# Replacements in a nanobody against a DUF86 domain-containing protein

A glutamate sits in the middle of this site, on a helix that presents a whole row of acidic side chains, with nonpolar residues between them and arginines along the edges. The target is a DUF86 domain-containing protein from Fastidiosibacteraceae, possibly a single domain of it, and the binder is a 115-residue nanobody. All structures and binding effects described here came from computer prediction, not from experiments.

Target sequence: MIAERLQIFAKRMDKLNKHIKALDEYKALIDQMLKRQNIYNPQIFENLAVQDKAVLDAYLKRFSSVQDFLGAKIWSMMFGFVGIPAKAMTEVLYHAVKEGILDSLENWIEIREIRNELAHDYPDELEDALRDLQFCVDRYDALKAYYDNTLAFCAKHKVLK

Starting nanobody: QVQLQESGGGLVQAGGSLRLSCAASGSIRSATLNTWYRQAPGKQREWVATMTRRRKLFYASSVEGRFTLSRDNAKNTVYLQMNSLKPEDTAVYYCNLEYYNSQYWGQGTQVTVSS

This is the structural model for those sequences.
Amino acid sequence: MIAERLQIFAKRMDKLNKHIKALDEYKALIDQMLKRQNIYNPQIFENLAVQDKAVLDAYLKRFSSVQDFLGAKIWSMMFGFVGIPAKAMTEVLYHAVKEGILDSLENWIEIREIRNELAHDYPDELEDALRDLQFCVDRYDALKAYYDNTLAFCAKHKVLK
Amino acid sequence: QVQLQESGGGLVQAGGSLRLSCAASGSIRSATLNTWYRQAPGKQREWVATMTRRRKLFYASSVEGRFTLSRDNAKNTVYLQMNSLKPEDTAVYYCNLEYYNSQYWGQGTQVTVSS
């Protein structure tokens, strides 16, 4: 039971690492775009090459995968190994804040809601969509910190090798 | 720039109800989050509940099922309905609005629940 669950957790951590590496690659490409032009300007955005727009879409997909995987697949299971029972998502997030993994529960909610709106309920105004896009790109550092803090927690509590 | 005014606090017997209001000087429709916090004497400020701009609702486990967030865009006001109040709900309650991480706070309103 415990050994089997640790194997599952290790595989989840490997998958999370792959999502992070892909996110890093797309963020670097976005940084290159931003050096050349203000992609959050509506006129500039509308004239972006299809390839550049595809990078933005790929970034948002990986951004979403990282956040959802951390919350739904990693933290609940991780806390279970150290005797912290958390079944509801808000309980999982509360403990992530208490352990210094997550900066605040409300920042997590904001990130998730804005990225979902951008992906599923595209804002009526392009300027609003670009503001949401800029927010998601700017919050790359936050997701990276959550990931790094997760690794530190796992190392501290010897949940992974 | 955005100013918030809480109201509706007071003294109530255990099992009773109160409705807190948070009136904003700026548009609540454009806020990315509205959050209520509370702070009891000698304790750290704790998260109570959050409403997103699409009105998705999140509650701390200690208040879920008893507290309800809502808003009235026409009155530019957010509400926290508190039912089945317990003495442990005694605290100063703070309203917070967030616009892409820029936060604005009210002054707080006292809620006291007697046993």

Numbering runs sequentially along each chain, without an antibody numbering scheme. The central glutamate is the target's E110, and its acidic neighbors include E106, E113 and E117. In the starting model, the nanobody's T32 and L33 in CDR1 and E98 and Y100 in CDR3 surrounded E110. CDR2 covered the target's I109, E113 and E117, while framework residues Y37 and W47 met its E106 and L105, respectively.

Each variant was made from, and compared with, the best design at that point, called the parent sequence. Every replacement is in the nanobody.

## R54Y

The R54Y variant ranked far lower than the starting design and was dropped. In CDR2, R54 had rested against the target's E117 and formed a salt bridge with D121. With tyrosine there, the model could not place the nanobody reliably, leaving no new contacts to examine. A bulky, rigid ring may be hard to accommodate along this acidic edge, but that is only an inference.

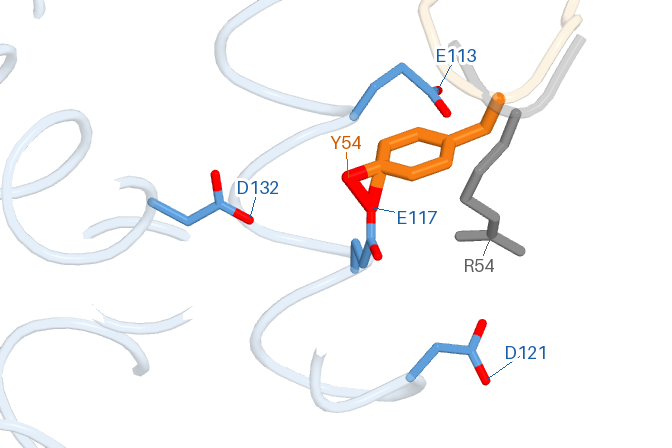
R54Y near the target's E113, E117, D121 and D132, with the old side chain in gray, the new one in orange and target residues in blue. The close-ups each come from a single predicted structure, whose polar contacts are dashed; the text follows the consensus of the predictions, so the two can differ.

## K56E

Reversing a CDR2 charge with K56E produced a variant that ranked far higher. The lysine had formed a salt bridge with the target's E113. Glutamate paired with the target's R112 instead, although this left it near the negative charge of E113.

The surrounding loop adjusted too. The side chain of T52 and the backbone of R54 gained hydrogen bonds to E113, while R53 lost its salt bridge to the target's D132 and came near the positive R131. The R112 pairing and the new hydrogen bonds plausibly outweighed those costs, so even a largely acidic site can have a place for an acidic partner. K56E was carried into the parent sequence.

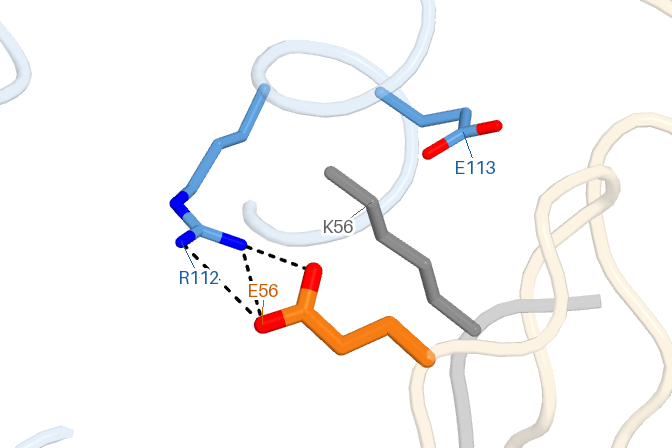
K56E shown with the target's R112 and E113.

## N101G

N101G, in CDR3, ranked higher and was also kept. Asparagine had hydrogen-bonded to the target's E110 through its backbone, and glycine did the same. Elsewhere, W47 picked up contact with the target's E106. The local contacts do not explain the gain, though glycine's small size and flexibility might let the loop settle more comfortably around E110.

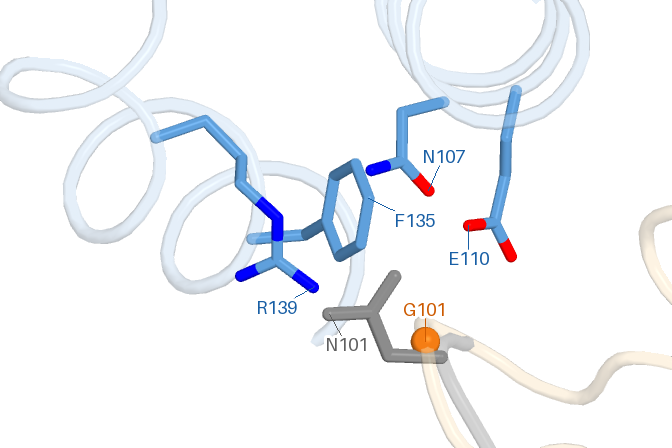
N101G with the target's N107, E110, F135 and R139.

## S102E

With S102E the ranking stayed about level, so the parent sequence was retained. Neither serine nor glutamate at this CDR3 position made lasting contact with the target. The added negative charge was presumably too far from the acidic surface to matter.

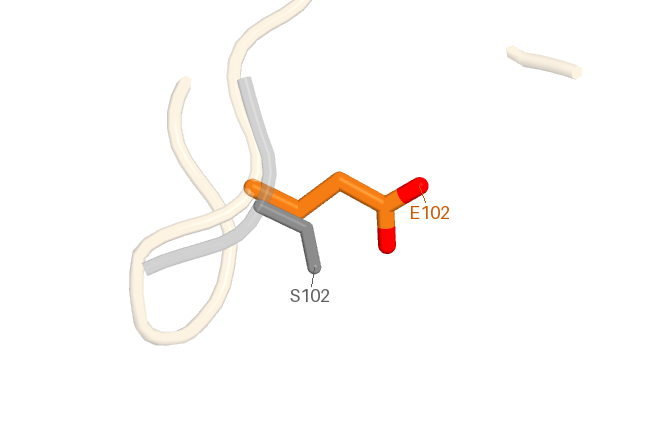
S102E, with no target residue near enough to be drawn.

## S30G, R54N and E98R

Together, S30G, R54N and E98R ranked higher, and all three entered the parent sequence. Position 30 in CDR1 stayed clear of the target as either serine or glycine. In CDR2, R54 had by now been lying along the target's E113, N116 and E117, with a salt bridge to E113. Asparagine gave up those contacts but preserved the backbone hydrogen bond to E113.

In CDR3, E98 had pressed against the target's E110, putting two negative charges side by side. Arginine formed a salt bridge with E110, lay against E106 and hydrogen-bonded to N107. R53 also recovered its salt bridge to the target's D132. Turning repulsion into attraction at position 98 is an appealing explanation, but the three replacements arrived together and none can be credited alone.

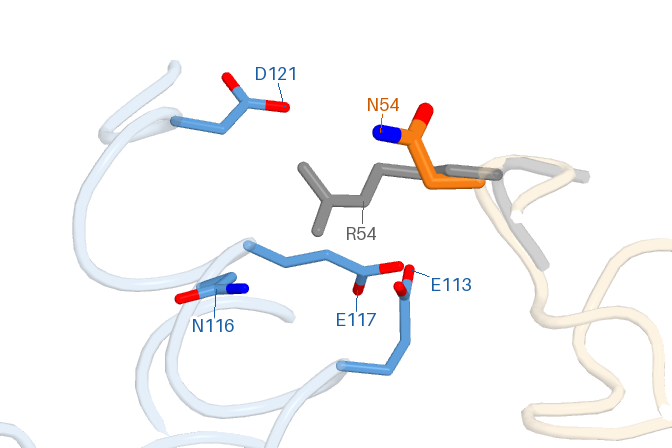
R54N beside the target's E113, N116, E117 and D121.

## F58N

F58N ranked lower and was not kept. The CDR2 phenylalanine had covered a mostly nonpolar patch made of the target's M89, T90 and I109. Asparagine still reached T90 and I109 but lost M89. A small polar amide probably shields this patch less well than an aromatic ring.

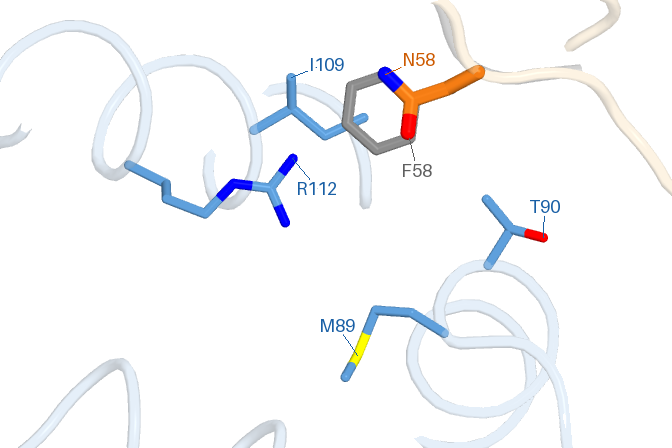
F58N with the target's M89, T90, I109 and R112.

## Y59R

Next door in CDR2, Y59R left the ranking essentially unchanged, and the parent sequence stood. Tyrosine and arginine both only grazed the target's T90. W47 lost contact with the target's E106 and F58 with M89, at no evident cost. That cautions against treating the M89 contact as the whole explanation for F58N.

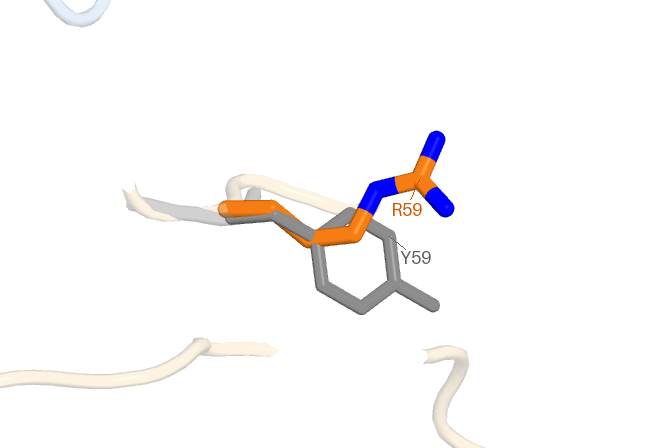
Y59R, with no target residue within drawing range.

## T52P, R98L and G101A

The variant combining T52P, R98L and G101A ranked far lower and was discarded. In CDR2, T52 had touched and hydrogen-bonded to the target's E113, whereas proline, which has no hydroxyl, leaned on I109. In CDR3, leucine at 98 still lay against the target's E106 and E110 but could not supply arginine's salt bridge to E110 or its hydrogen bond to N107. Alanine at 101 kept the backbone bond to E110.

CDR1 changed its contacts as well. T32 let go of the target's E110 and I114, while R29 gained a salt bridge to D128 and a backbone hydrogen bond to R131. The new peripheral contacts apparently did not make up for the central losses, though the blame cannot be divided among the replacements.

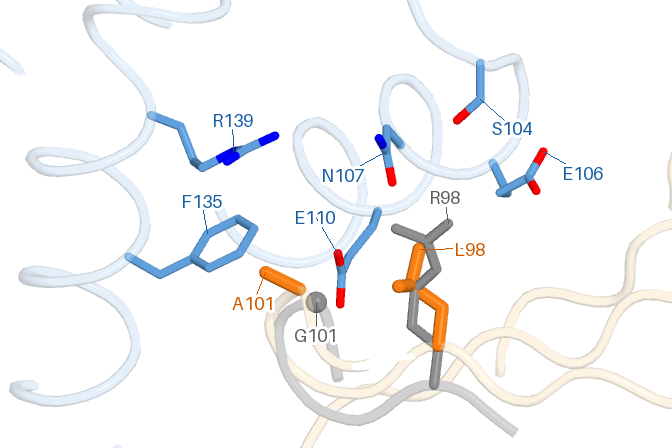
R98L and G101A with the target's S104, E106, N107, E110, F135 and R139.

## T32M

Replacing the CDR1 threonine in T32M lowered the ranking, so threonine stayed. Both side chains touched the target's E110 and I114, but only threonine hydrogen-bonded to E110. Y99 gained a hydrogen bond to the target's R131, while the W47 contact with E106 and the R53 salt bridge to D132 disappeared. A carboxylate surrounded by the binder needs polar partners, which probably makes a compact hydroxyl more suitable here than a long nonpolar chain.

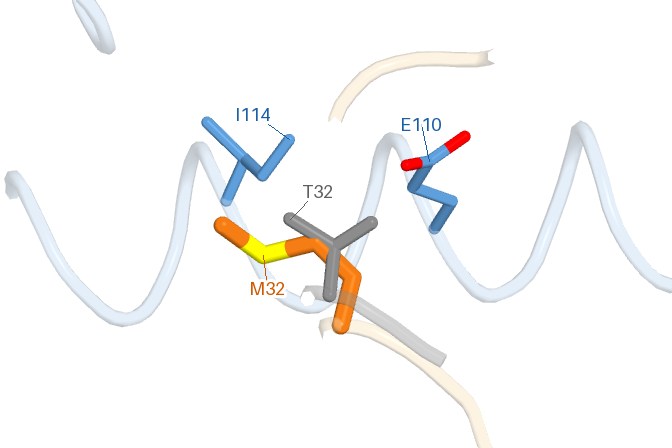
T32M next to the target's E110 and I114.

## R53K

R53K ranked about the same as the parent sequence and was not adopted. In CDR2, arginine had formed salt bridges with the target's E117 and D132. Lysine lay against E117 and kept that salt bridge but lost the one to D132, and both side chains sat near the positive R131. A positive charge paired with E117 seemed to be enough.

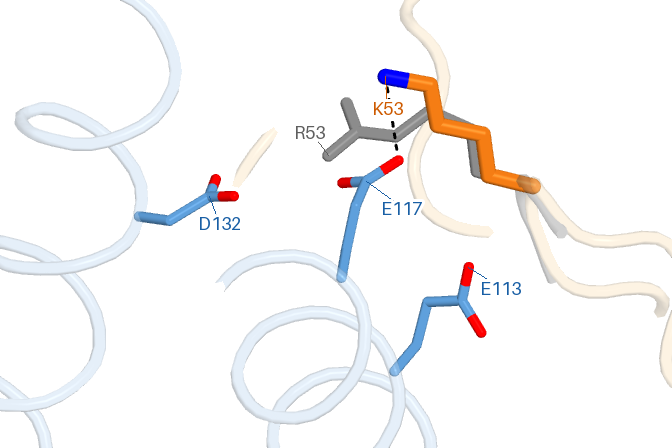
R53K among the target's E113, E117 and D132.

## R98L, Y99D and Q103N

Three CDR3 replacements, R98L, Y99D and Q103N, jointly ranked lower and were set aside. Leucine again kept contact with the target's E106 and E110 while losing the E110 salt bridge and the N107 hydrogen bond. Aspartate at 99 only brushed E110, as tyrosine had, and asparagine at 103 came just within reach of E106, where glutamine had made no lasting contact.

Elsewhere, N54 gained a hydrogen bond to the target's E113 as T52 lost its own. The W47 contact with E106 and the R53 salt bridge to D132 were also lost. Removing a positive charge and adding a negative one beside an acidic helix could account for the drop, but neither change was tested alone.

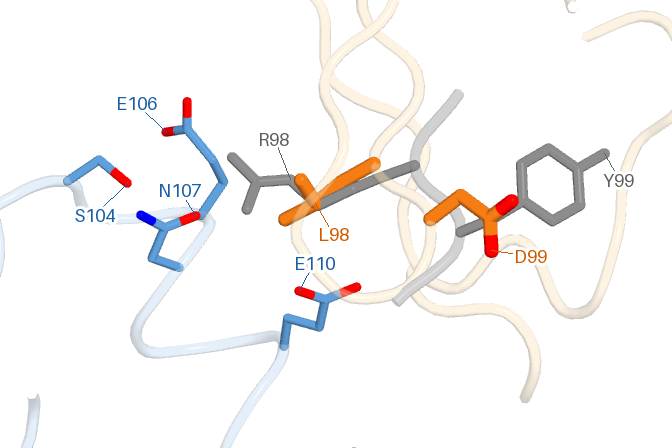
R98L and Y99D with the target's S104, E106, N107 and E110.

## L33H, R53Q and R98A

A far lower ranking followed from L33H, R53Q and R98A, and the parent sequence was kept. L33 had nestled against the target's E106, I109 and E110. R53 had paired with the target's E117 and D132, and R98 with E110. The model found no dependable binding arrangement for this variant, so its contacts are unknown. Losing two positive charges while making a central nonpolar residue polar may have been too much at once.

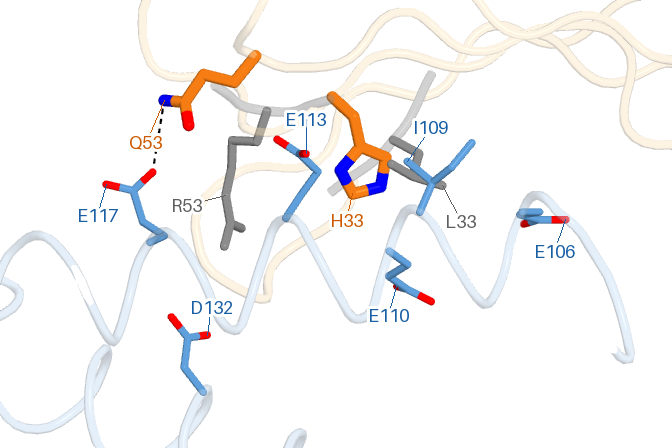
L33H and R53Q with the target's E106, I109, E110, E113, E117 and D132.

## Y99L

Y99L made little difference to the ranking and was not carried forward. Leucine, like tyrosine, had only a glancing contact with the target's E110. The aromatic ring at this CDR3 position therefore appeared to add little to predicted binding.

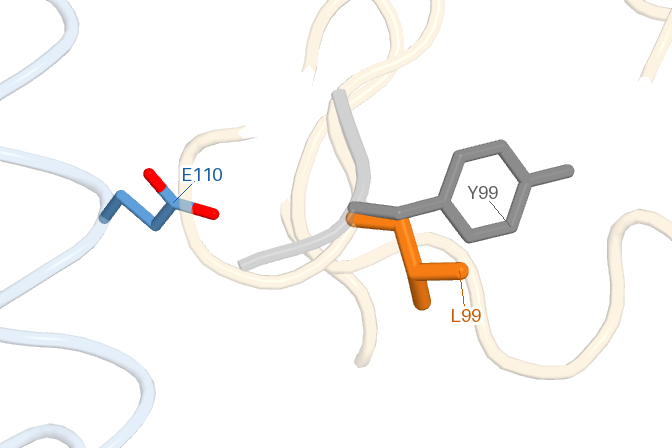
Y99L near the target's E110.

## L33F, Y59R and G101V

When L33F, Y59R and G101V were combined, the variant ranked far lower and was dropped. In the parent sequence, L33 fitted against the target's E106, I109 and E110, Y59 skimmed T90, and the G101 backbone bonded to E110. The variant's placement was too uncertain to show what became of these contacts. Y59R alone had been neutral, so suspicion falls on the added bulk at 33, at 101 or at both, each close to E110.

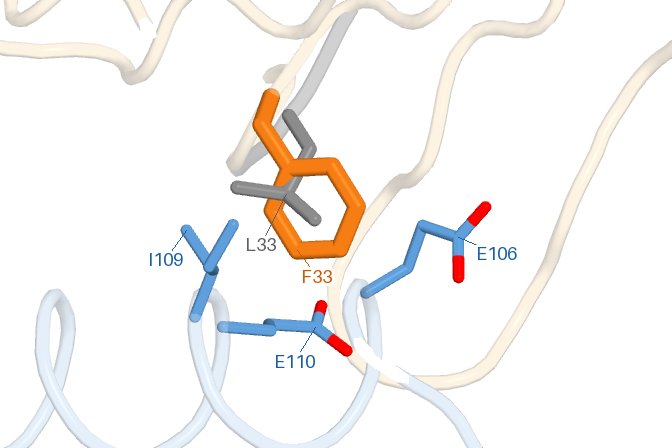
L33F, with the variant overlaid on the earlier design's pose, beside the target's E106, I109 and E110.

## L33S

On its own, L33S ranked lower, and leucine was retained. Serine made no lasting contact with the target, giving up the leucine's fit against E106, I109 and E110. Leucine can cover both the isoleucine and the nonpolar stems of the glutamates, and a short polar side chain probably leaves a gap there.

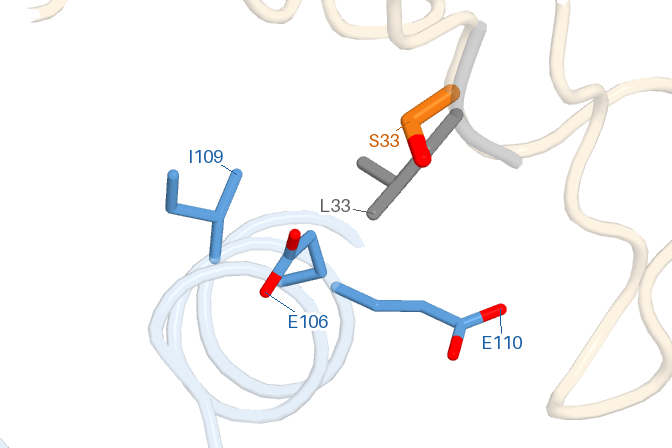
L33S facing the target's E106, I109 and E110.

## T50G

The T50G variant ranked lower too and was not kept. This CDR2 threonine had made only light contact with the target's E106 and I109, and glycine made none that lasted. L33 also lost contact with E110. T50 may matter by supporting its neighbors or stiffening its own strand, roles that its direct contacts would understate.

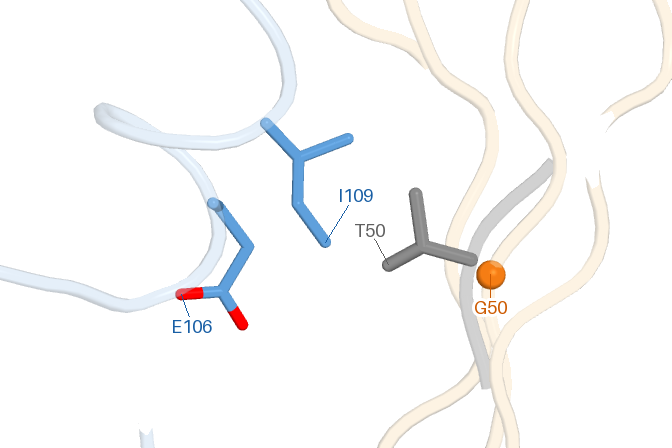
T50G with the target's E106 and I109.

## N54A

For N54A, the ranking was about even with the parent sequence, which stayed in place. Alanine made the same backbone hydrogen bond to the target's E113 as asparagine. Since arginine, asparagine and alanine all supported this bond, the earlier result with tyrosine looks more like a problem with the ring than a need for charge, although it was tested in a different parent sequence.

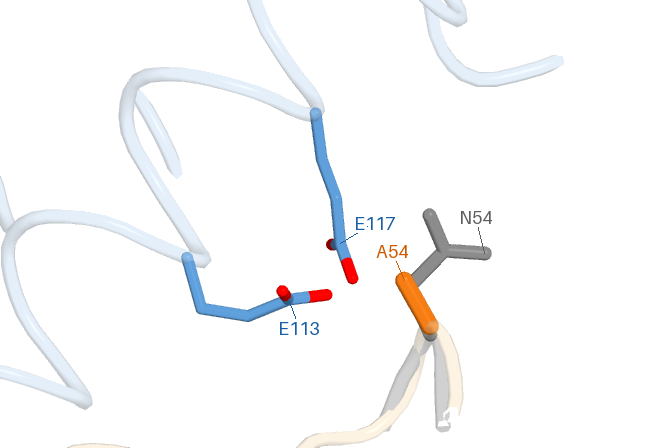
N54A alongside the target's E113 and E117.

## L33R

L33R ranked far lower and was discarded. Arginine gave up the leucine's contacts with the target's E106, I109 and E110 to form a salt bridge with E113, and the nanobody shifted on the target. R29 gained a salt bridge to the target's D128, and R53 settled against I114 and E117. Meanwhile, Y37 lost its contact and hydrogen bond with E106, and W47 left L105. Despite the surrounding acids, a long charged side chain seemed to disrupt the fit at position 33.

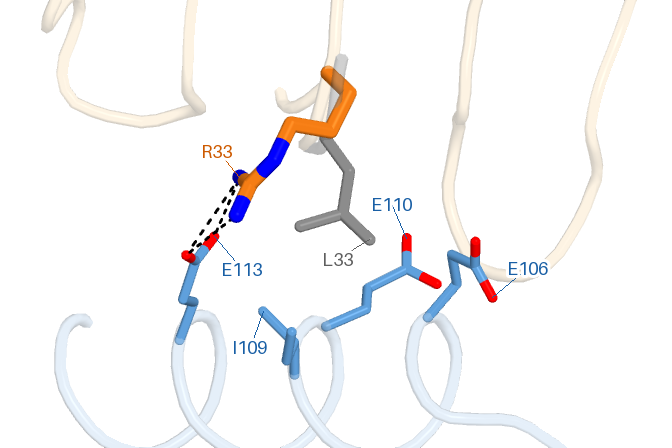
L33R with the target's E106, I109, E110 and E113.

## What this target wants from a binder

The best design overall carried S30G, R54N, K56E, E98R and N101G. It ranked far higher than the starting nanobody, and its interface was predicted with confidence.

Final nanobody: QVQLQESGGGLVQAGGSLRLSCAASGSIRGATLNTWYRQAPGKQREWVATMTRNRELFYASSVEGRFTLSRDNAKNTVYLQMNSLKPEDTAVYYCNLRYYGSQYWGQGTQVTVSS

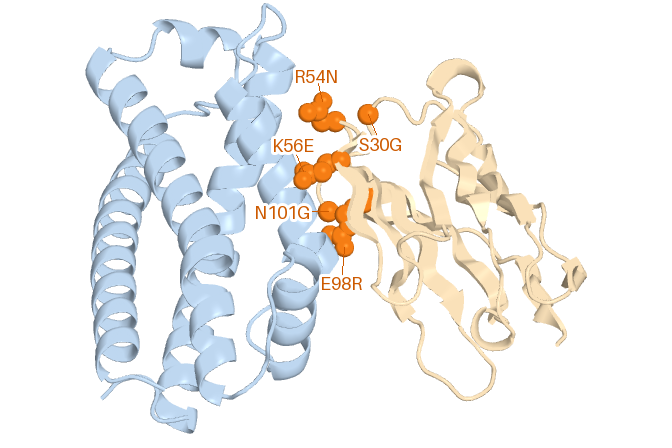
The final complex, with the target in pale blue, the nanobody in pale orange and side chains that differ from the start as orange spheres.

The predictions favor surrounding the target's E110 with polar partners. In the nanobody these were the hydroxyl of T32, the backbones of Y100 and G101, and the positive charge of R98, although position 98 was never changed alone. Glycine was preferred to asparagine at 101.

They also favor nonpolar cover for the target's I109, from a medium-sized aliphatic residue at nanobody position 33 and an aromatic ring at 58, with threonine preferred to glycine at 50. The nanobody's Y37 and W47 met the target's E106 and L105, and its Y100 lay against I114, R131, D132 and F135. Those three were never replaced, so their importance rests on the modelled contacts alone.

Charge was best matched locally, with a negative side chain at nanobody position 56 for the target's R112 and arginine or lysine at 53 for E117. The target's E113 took hydrogen bonds from T52 and the backbone at 54. Nanobody positions 59, 99 and 102 tolerated the single replacements tried, and 54 accepted asparagine or alanine.

The predictions argue against serine or arginine at 33, methionine at 32, asparagine at 58 and tyrosine at 54. Above all, they disfavor gaining a salt bridge at the edge of the site at the expense of the close fit around the target's E106, I109 and E110.